# Reshaping a Nanobody Against a Lipoyl-Binding Domain

The target is a lipoyl-binding domain-containing protein from Halobacteria, and the binder is a nanobody; both are numbered sequentially along the chains shown.

Target sequence: MREPGAMTDGTDRAAVTLAEWPDDADADEGVVVNWFAREGAHVDADASLCEVQIEKVSVDVLAPVAGTLTEVVAAEDAEFARGDTLAWISPDAG

Starting binder sequence: DVQLQESGGGLVQAGGSLRLSCAASGSISSFFIMGWWRQAPGKEREFVARIKDDGNIKLADSVKGRFTISIDSAENTLALQMNRLKPEDTAVYYCFAADGKKYWGQGTQVTVSS

Computed backbone of the complex, before any changes:
Amino acid sequence: MREPGAMTDGTDRAAVTLAEWPDDADADEGVVVNWFAREGAHVDADASLCEVQIEKVSVDVLAPVAGTLTEVVAAEDAEFARGDTLAWISPDAG
Amino acid sequence: DVQLQESGGGLVQAGGSLRLSCAASGSISSFFIMGWWRQAPGKEREFVARIKDDGNIKLADSVKGRFTISIDSAENTLALQMNRLKPEDTAVYYCFAADGKKYWGQGTQVTVSS
């Protein structure tokens, strides 16, 4: 029996991270170059969400799941470290 | 579906100028981001310039001060004015647009001779 007024929050949010770092990069930091979707946009799984640069290498950061891009954490020109969350996706209910 | 068509490429001497245009089949104002990427022979495609729907502009360091990106609302086109061209600017230039879904043009060749 569900209680009135209780809401399940976005506990199933998926973190957007750079999954694979270039092997030859010495730095564990990168810079966000361009976002390709705005907050609130629907994105497909594996869609390229943003372009980042790690030293001399440009890499696309992909959506881990299909859903709504609810929050951009690392804006364009922001520096980020290995493992940092760059954005949050609320996965599709399906 | 949206189609992007570039024009204005060609052969030009170093120090010269070219103006690229990109026509969109739908309203160009509907995109979150529009821009230009280029690919030289033997190289990966690289960012050149982009403009966002709020008017914010970004240019790659290699083209700052030489290239200008703009939207012509009357013509429904994205433009790239390229001044003081150098041989290293030789590439196929691609128009790009996105609002969640990404769209690429077929590209236009720019060749800068020394």
């Amino acid at each position: 029996m569900r209680e009135p007024g209780a809401m399940t929050d976005g506990t199933d949010r998926a973190a957007v991270t750079l999954a694979e770092w270039p092997d030859d990069a010495d730095a564990d930091e990168g810079v966000v170059v361009n976002w390709f979707a705005r907050e609130g946009a629907h994105v497909d799984a594996d869609a390229s969400l943003c372009e980042v640069q790690i030293e001399k290498v440009s890499v696309d950061v992909l959506a881990p799941v299909a859903g709504t891009l609810t929050e951009v954490v690392a804006a364009e020109d922001a520096e980020f470290a290995r493992g940092d969350t760059l954005a949050w996706i609320s996965p599709d209910a399906g | 579906d949206v189609q992007l068509q570039e024009s204005g490429g060609g052969l030009v001497q170093a120090g010269g100028s070219l103006r690229l245009s990109c026509a969109a089949s739908g309203s160009i104002s509907s995109f979150f981001i529009m821009g230009w990427w280029r690919q030289a022979p033997g190289k990966e495609r690289e960012f050149v310039a982009r403009i966002k729907d709020d008017g914010n502009i970004k240019l790659a360091d290699s083209v700052k001060g030489r290239f200008t990106i703009s939207i012509d609302s009357a013509e429904n086109t994205l433009a790239l004015q390229m001044n003081r061209l150098k041989p290293e600017d030789t590439a196929v230039y691609y128009c790009f647009a996105a609002d969640g879904k990404k769209y690429w043009g077929q590209g236009t060749q720019v060749t800068v001779s020394s």

Structures and rankings alike come from computation, not from measurement.

## 1. Arg50→Asn + Ala98→Leu

What happens when CDR2 gives up a charge at Arg50→Asn while CDR3 gains bulk at Ala98→Leu?

Result: This variant ranks far lower in the predictions, so the starting design remains the current lead. There, the binder's Arg50 hydrogen-bonds to the target's Asn34 and forms a salt bridge with its Glu76, while Ala98 only grazes Phe36. Neither new side chain can be placed reliably. Asn is uncharged and cannot keep the salt bridge, which may contribute, but the two substitutions are not separated.

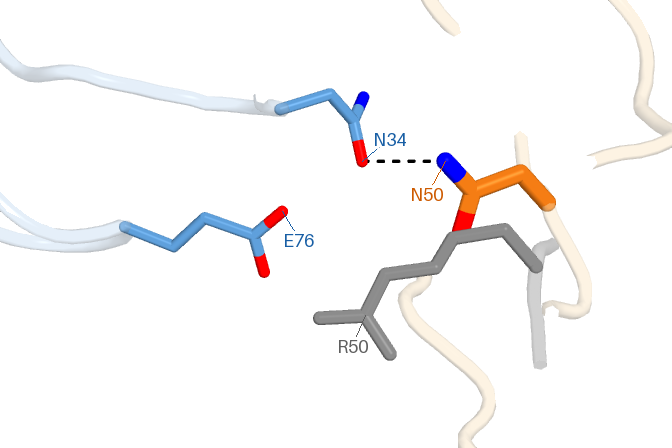
Close-up of Arg50→Asn, with the old side chain in gray, the new one in orange, and the target's Asn34 and Glu76 in blue. Only one of the repeated predictions is pictured each time, with dashes for its possible hydrogen bonds; only those that persist from model to model count as bonds in the text.

## 2. Lys58→Tyr + Lys102→Thr

Can two lysines, one in CDR2 and one in CDR3, be exchanged for Lys58→Tyr and Lys102→Thr?

Result: The computed ranking is essentially unchanged, and the current lead stays. Lys58 had hydrogen-bonded to the backbone of the target's Val33 and paired with Asp77; Tyr58 finds no lasting contact. Lys102 had rested against Ser48, whereas Thr102 makes only slight contact with Phe36 and Ser48. The contacts don't explain why these losses cost so little.

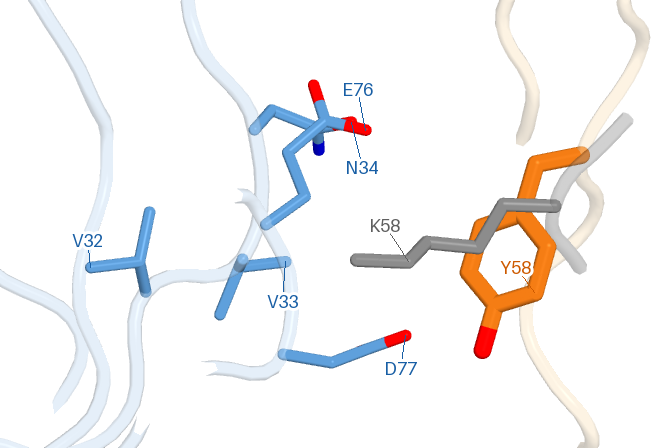
Close-up of Lys58→Tyr with the target's Val32, Val33, Asn34, Glu76 and Asp77.

## 3. Phe32→Leu + Arg50→Gln + Phe96→Ala

How does the interface respond to Phe32→Leu in CDR1, Arg50→Gln in CDR2 and Phe96→Ala in CDR3?

Result: The combination is computed to be unfavorable, and the current lead is kept. Phe32 had covered the target's Phe36, Ala37 and Arg38, Phe96 had also packed against Phe36, and Arg50 had held Asn34 and Glu76. None of the replacements settles into a trusted position. Losing two aromatic rings and a charge plausibly weakens the site, though the shares cannot be divided.

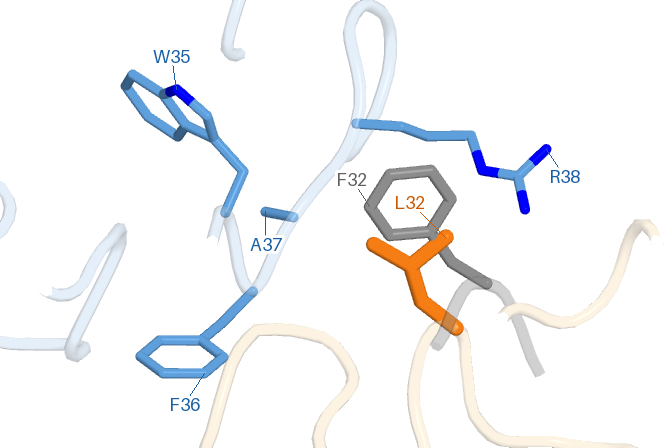
Close-up of Phe32→Leu with the target's Trp35, Phe36, Ala37 and Arg38.

## 4. Phe32→Trp + Ile33→Met

Does CDR1 accept a larger ring at Phe32→Trp beside a more flexible side chain at Ile33→Met?

Result: It does, with no meaningful change in predicted rank; the current lead stays. Trp32 covers the same target residues as Phe32 did, namely Phe36, Ala37 and Arg38, and Met33 still meets Phe36. The binder's Lys102 also gains contact with Phe36. Both substitutions preserve hydrophobic character, which probably explains the tolerance.

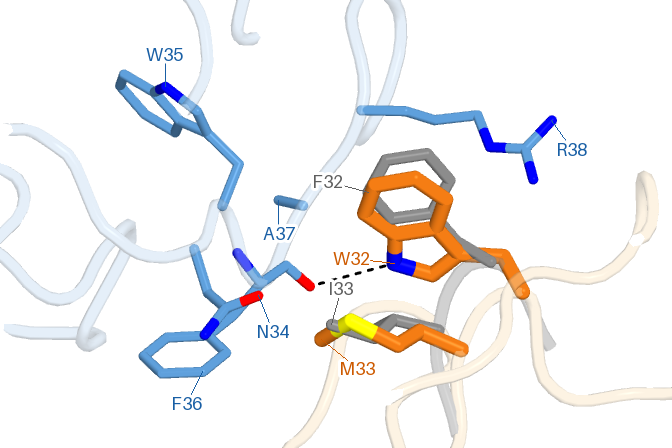
Close-up of Phe32→Trp and Ile33→Met with the target's Asn34, Trp35, Phe36, Ala37 and Arg38.

## 5. Phe32→Arg + Ile33→Leu + Asp99→Tyr

What if CDR1 takes on a charge through Phe32→Arg, alongside Ile33→Leu, while CDR3 loses one through Asp99→Tyr?

Result: A large predicted loss follows, and the current lead is unchanged. Phe32 and Ile33 had both packed against the target's Phe36, and Asp99 had formed a salt bridge with Arg38. The new side chains have no dependable placement. A likely problem is charge: Arg32 brings a positive group to a spot beside the target's own Arg38, just as the negative Asp99 disappears.

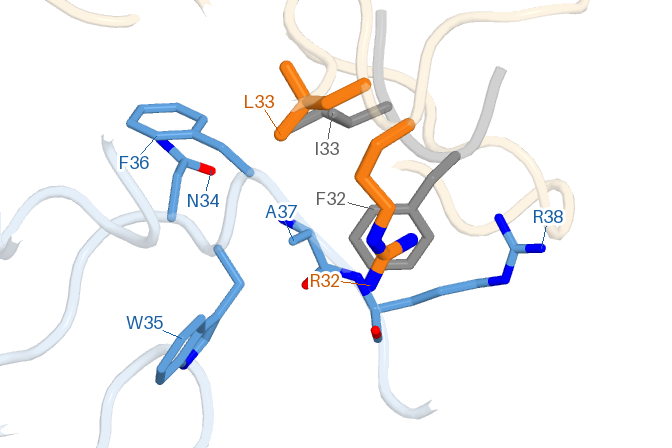
Close-up of Phe32→Arg and Ile33→Leu with the target's Asn34, Trp35, Phe36, Ala37 and Arg38.

## 6. Phe32→Leu + Ile33→Leu + Lys58→Ser

Can two leucines, Phe32→Leu and Ile33→Leu, serve in CDR1 while Lys58→Ser shortens a CDR2 side chain?

Result: This variant ranks far lower by computation, leaving the current lead in place. The original pair in CDR1 had met the target's Phe36, and Lys58 had reached the Val33 backbone and Asp77. No replacement is confidently positioned. Leu32 lacks an aromatic ring and Ser58 lacks a charge, so both may matter; the variant does not say which matters more.

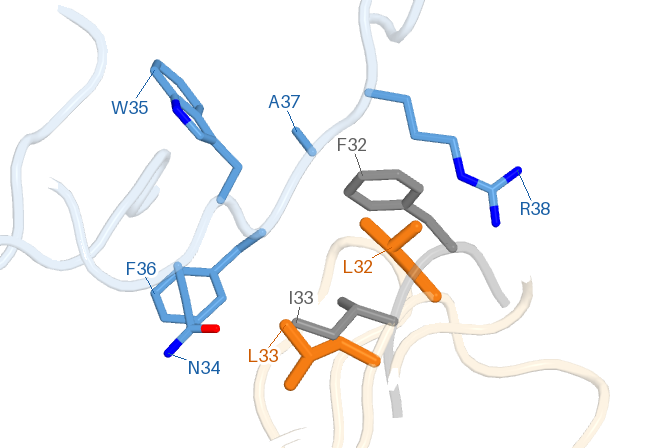
Close-up of Phe32→Leu and Ile33→Leu with the target's Asn34, Trp35, Phe36, Ala37 and Arg38.

## 7. Ile57→Thr + Lys58→Arg

Is CDR2 sensitive to a more polar Ile57→Thr next to a charge-preserving Lys58→Arg?

Result: Barely, if at all: the predicted rank is about level, and the current lead stays. Position 57 has no lasting target contact before or after. Arg58 keeps both the hydrogen bond to the Val33 backbone and the salt bridge with Asp77, as expected when positive charge is retained. The binder's Ile33 additionally touches the target's Asn34.

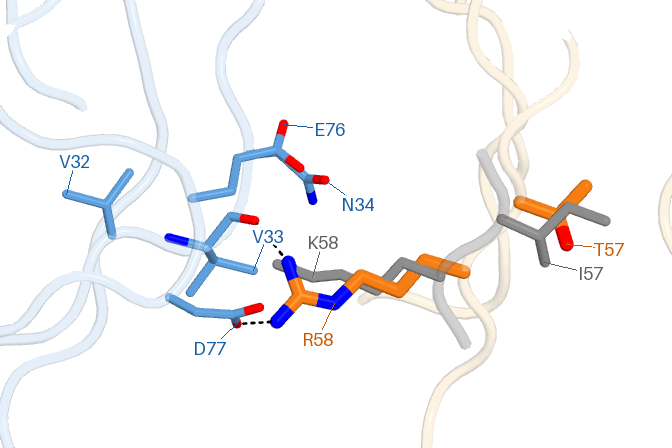
Close-up of Lys58→Arg and Ile57→Thr with the target's Val32, Val33, Asn34, Glu76 and Asp77.

## 8. Phe32→Met + Ile33→Ser + Lys52→His

What follows when Phe32→Met and Ile33→Ser alter CDR1 as Lys52→His alters CDR2?

Result: The set is computed to be unfavorable, so the current lead carries on. It had used Phe32 and Ile33 against the target's Phe36, and Lys52 in a salt bridge with Glu76. The new contacts cannot be read with confidence. Small, polar Ser33 is a poor match for a hydrophobic neighbor, a plausible contributor among three.

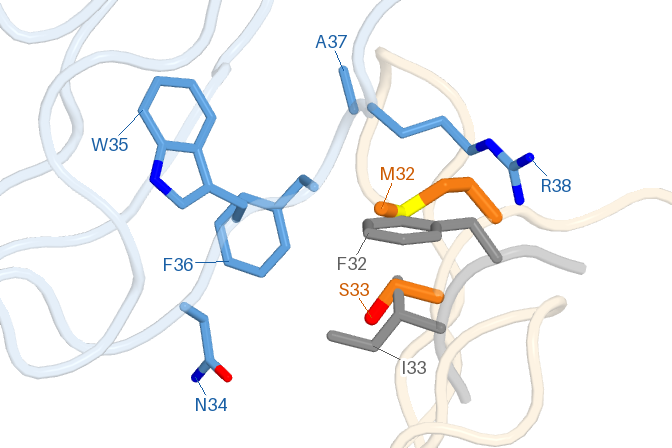
Close-up of Phe32→Met and Ile33→Ser with the target's Asn34, Trp35, Phe36, Ala37 and Arg38.

## 9. Ile33→Tyr + Asp99→Phe + Gly100→Phe

Would more aromatic surface help, with Ile33→Tyr in CDR1 and both Asp99→Phe and Gly100→Phe in CDR3?

Result: The model returns a large predicted loss, and the current lead holds. Ile33 had packed on the target's Phe36, Asp99 had paired with Arg38, and Gly100 had lightly touched Phe36, Ala37 and His42. None of the three new rings is reliably placed. Added bulk may crowd the interface, and Phe99 cannot replace the lost charge.

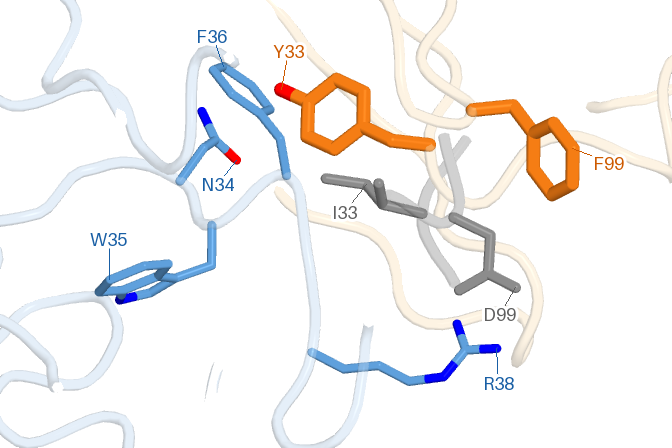
Close-up of Ile33→Tyr and Asp99→Phe with the target's Asn34, Trp35, Phe36 and Arg38.

## 10. Arg50→Asn + Lys102→Arg

What does Arg50→Asn do when paired with Lys102→Arg in CDR3?

Result: The pair ranks higher in the predictions and becomes the current lead, carrying Asn50 and Arg102 forward. Asn50 keeps the hydrogen bond to the target's Asn34 but gives up the Glu76 salt bridge. Arg102 exchanges Lys102's contact with Ser48 for packing on Phe36 and a salt bridge with Asp60. That new charge pairing may compensate for the lost one. Ile33 gains Asn34, while Trp37 loses Phe36.

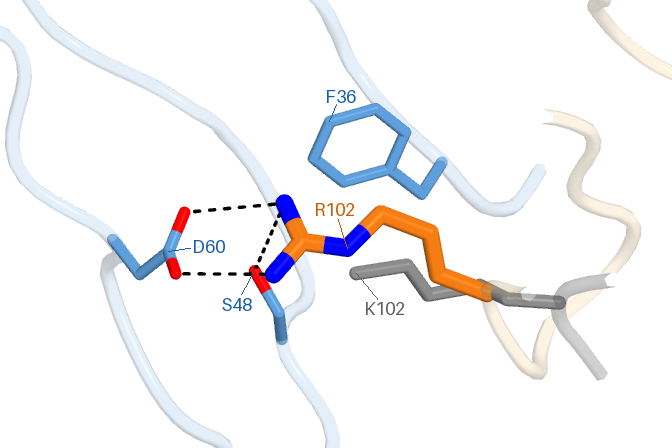
Close-up of Lys102→Arg with the target's Phe36, Ser48 and Asp60.

## 11. Ile33→Leu + Lys58→Gly + Phe96→Tyr

Can the current lead absorb Ile33→Leu, Lys58→Gly and Phe96→Tyr?

Result: A predicted loss, and the current lead remains. Leu33 preserves contact with the target's Asn34 and Phe36, and Tyr96 keeps Phe36 while adding a hydrogen bond to Asn34. Gly58, however, has no side chain to replace Lys58's salt bridges with Glu76 and Asp77, a likely cost. Asp99 also loses its pairing with Arg38, despite new backbone hydrogen bonds from Arg45 and Phe47 to Ser58 of the target.

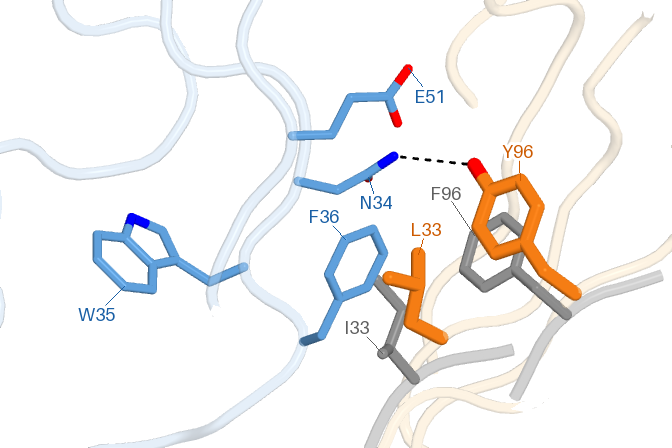
Close-up of Ile33→Leu and Phe96→Tyr with the target's Asn34, Trp35, Phe36 and Glu51.

## 12. Lys52→Asn + Phe96→Ala + Arg102→Ile

How much depends on the side chains changed by Lys52→Asn, Phe96→Ala and Arg102→Ile?

Result: Together they bring a large predicted loss; the current lead is retained. Lys52 had paired with the target's Glu76, Phe96 had packed on Phe36, and Arg102 had joined Phe36 to Asp60. The replacements lack trustworthy positions. Two positive charges and an aromatic ring vanish at once, which plausibly accounts for the drop without identifying a main cause.

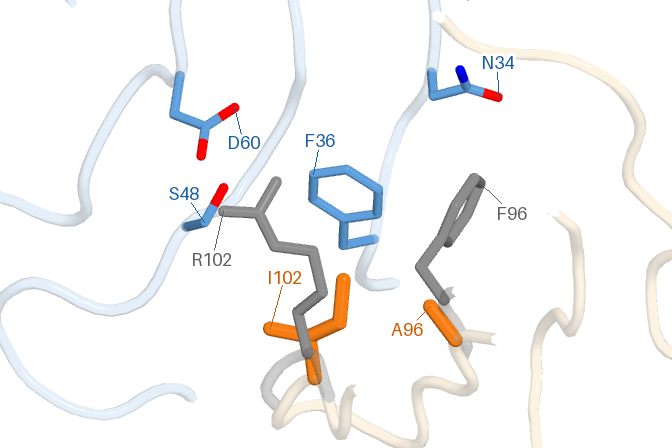
Close-up of Arg102→Ile and Phe96→Ala with the target's Asn34, Phe36, Ser48 and Asp60.

## 13. Phe32→Leu + Lys52→Tyr + Ala98→Met

Does Lys52→Tyr find a role in CDR2 when joined by Phe32→Leu and Ala98→Met?

Result: The combination is computed to be strongly unfavorable, and the current lead stays. Phe32 had spanned the target's Trp35 through Arg38, Lys52 had paired with Glu76, and Ala98 had rested on Phe36. No new contact can be assigned confidently. The larger Met98 may fit poorly in CDR3, but the other two substitutions could equally contribute.

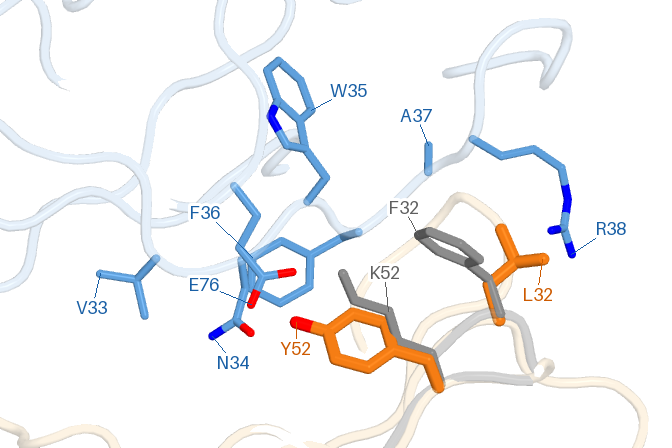
Close-up of Lys52→Tyr and Phe32→Leu laid onto the earlier design's pose, with the target's Val33, Asn34, Trp35, Phe36, Ala37, Arg38 and Glu76.

## 14. Phe32→Tyr + Asn50→Arg + Lys101→Arg

What changes with Phe32→Tyr in CDR1, a return to arginine at Asn50→Arg, and Lys101→Arg in CDR3?

Result: A predicted gain: Tyr32, Arg50 and Arg101 join Arg102 in the new current lead. Tyr32 keeps the target's Phe36, Ala37 and Arg38 but releases Trp35. Arg50 retains the Asn34 hydrogen bond and regains the Glu76 salt bridge; Arg101 pairs with Asp44, where Lys101 had no lasting contact. These added charge pairings probably help. Lys58 also packs against Glu76.

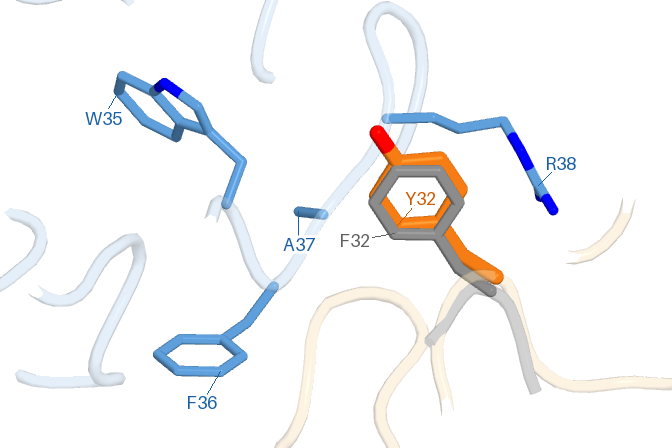
Close-up of Phe32→Tyr with the target's Trp35, Phe36, Ala37 and Arg38.

## 15. Lys52→Phe + Lys58→Leu + Arg102→Leu

Can three positive side chains give way to hydrophobic ones through Lys52→Phe, Lys58→Leu and Arg102→Leu?

Result: Yes, the variant ranks higher by prediction and becomes the current lead with all three substitutions. Phe52 trades a Glu76 salt bridge for packing on the target's Ala37 and Arg38. Leu58 gives up its polar links but covers Asn34 and Glu76; Leu102 leaves Asp60 and meets Phe36 and Ser48. Hydrophobic packing may outweigh the lost charge pairs. Tyr32 shifts contacts too, reaching Ala41 and the His42 backbone while leaving Phe36 and Arg38.

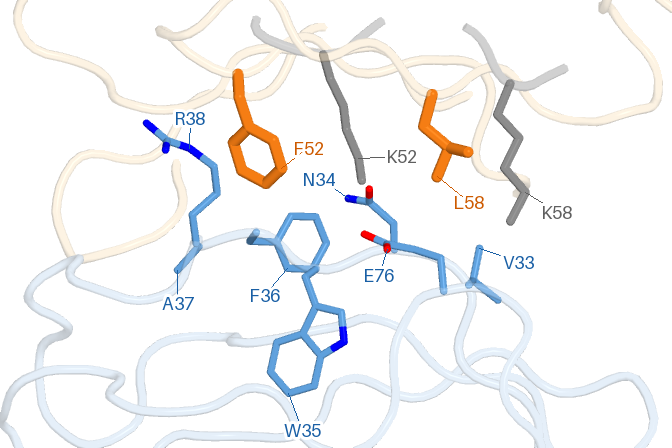
Close-up of Lys58→Leu and Lys52→Phe with the target's Val33, Asn34, Trp35, Phe36, Ala37, Arg38 and Glu76.

## 16. Leu58→His + Ala98→Ile

What if CDR2 becomes more polar at Leu58→His while CDR3 grows at Ala98→Ile?

Result: The predicted loss is large, and the current lead is not replaced. Leu58 had packed on the target's Asn34 and Glu76, with Ala98 just brushing Phe36. Neither new side chain is placed with confidence. His58 is more polar than Leu58 and Ile98 is bulkier than Ala98; either difference might disrupt the fit.

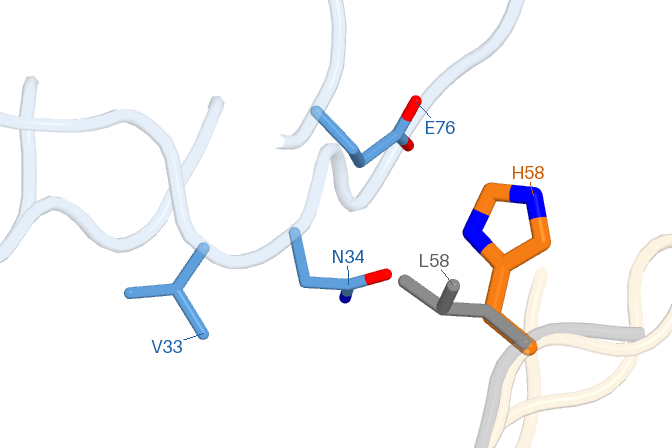
Close-up of Leu58→His laid onto the earlier design's pose, with the target's Val33, Asn34 and Glu76.

## The overall best

The best design is the variant from section 15. It ranks far higher than the start in the predictions, and differs from it by Phe32→Tyr, Lys52→Phe, Lys58→Leu, Lys101→Arg and Lys102→Leu.

Final binder sequence: DVQLQESGGGLVQAGGSLRLSCAASGSISSFYIMGWWRQAPGKEREFVARIFDDGNILLADSVKGRFTISIDSAENTLALQMNRLKPEDTAVYYCFAADGRLYWGQGTQVTVSS

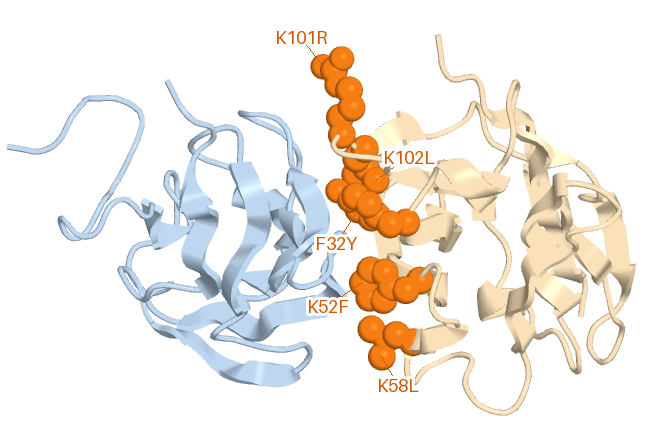
The whole final complex, with the target in pale blue, the binder in pale orange, and side chains that differ from the start shown as orange spheres.

## What this target wants from a binder

The predictions favor a hydrophobic center around the target's Phe36, met by the binder's Ile33, Trp37, Phe96 and Leu102. Position 32 favors an aromatic side chain: Phe, Trp and Tyr all hold up, while Leu, Met and Arg appear only in losing combinations. At 33, Ile is the safest choice; Met is tolerated beside Trp32. Phe96 is worth keeping, since Ala and Tyr there occur only in losing sets.

Around that center, charge should match charge. Arg50 suits Asn34 and Glu76, although Asn50 can work in the right company. Arg101 answers Asp44, Arg45 answers Glu51 and Asp60, and Asp53 and Asp54 answer Arg38.

Positions 52 and 58 can do without their lysines when Phe52 and Leu58 supply packing, though that gain was only seen with Leu102. It does not extend to every replacement: His, Asn and Tyr at 52, and Ser, Gly and His at 58, all fall in losing combinations. Position 102 accepts either Arg or Leu.

Avoid enlarging Ala98: Leu, Met and Ile each accompany a large predicted loss, though never alone. Replacing Asp99 with an aromatic, or Gly100 with Phe, carries a similar warning, with the same doubt about which substitution is responsible.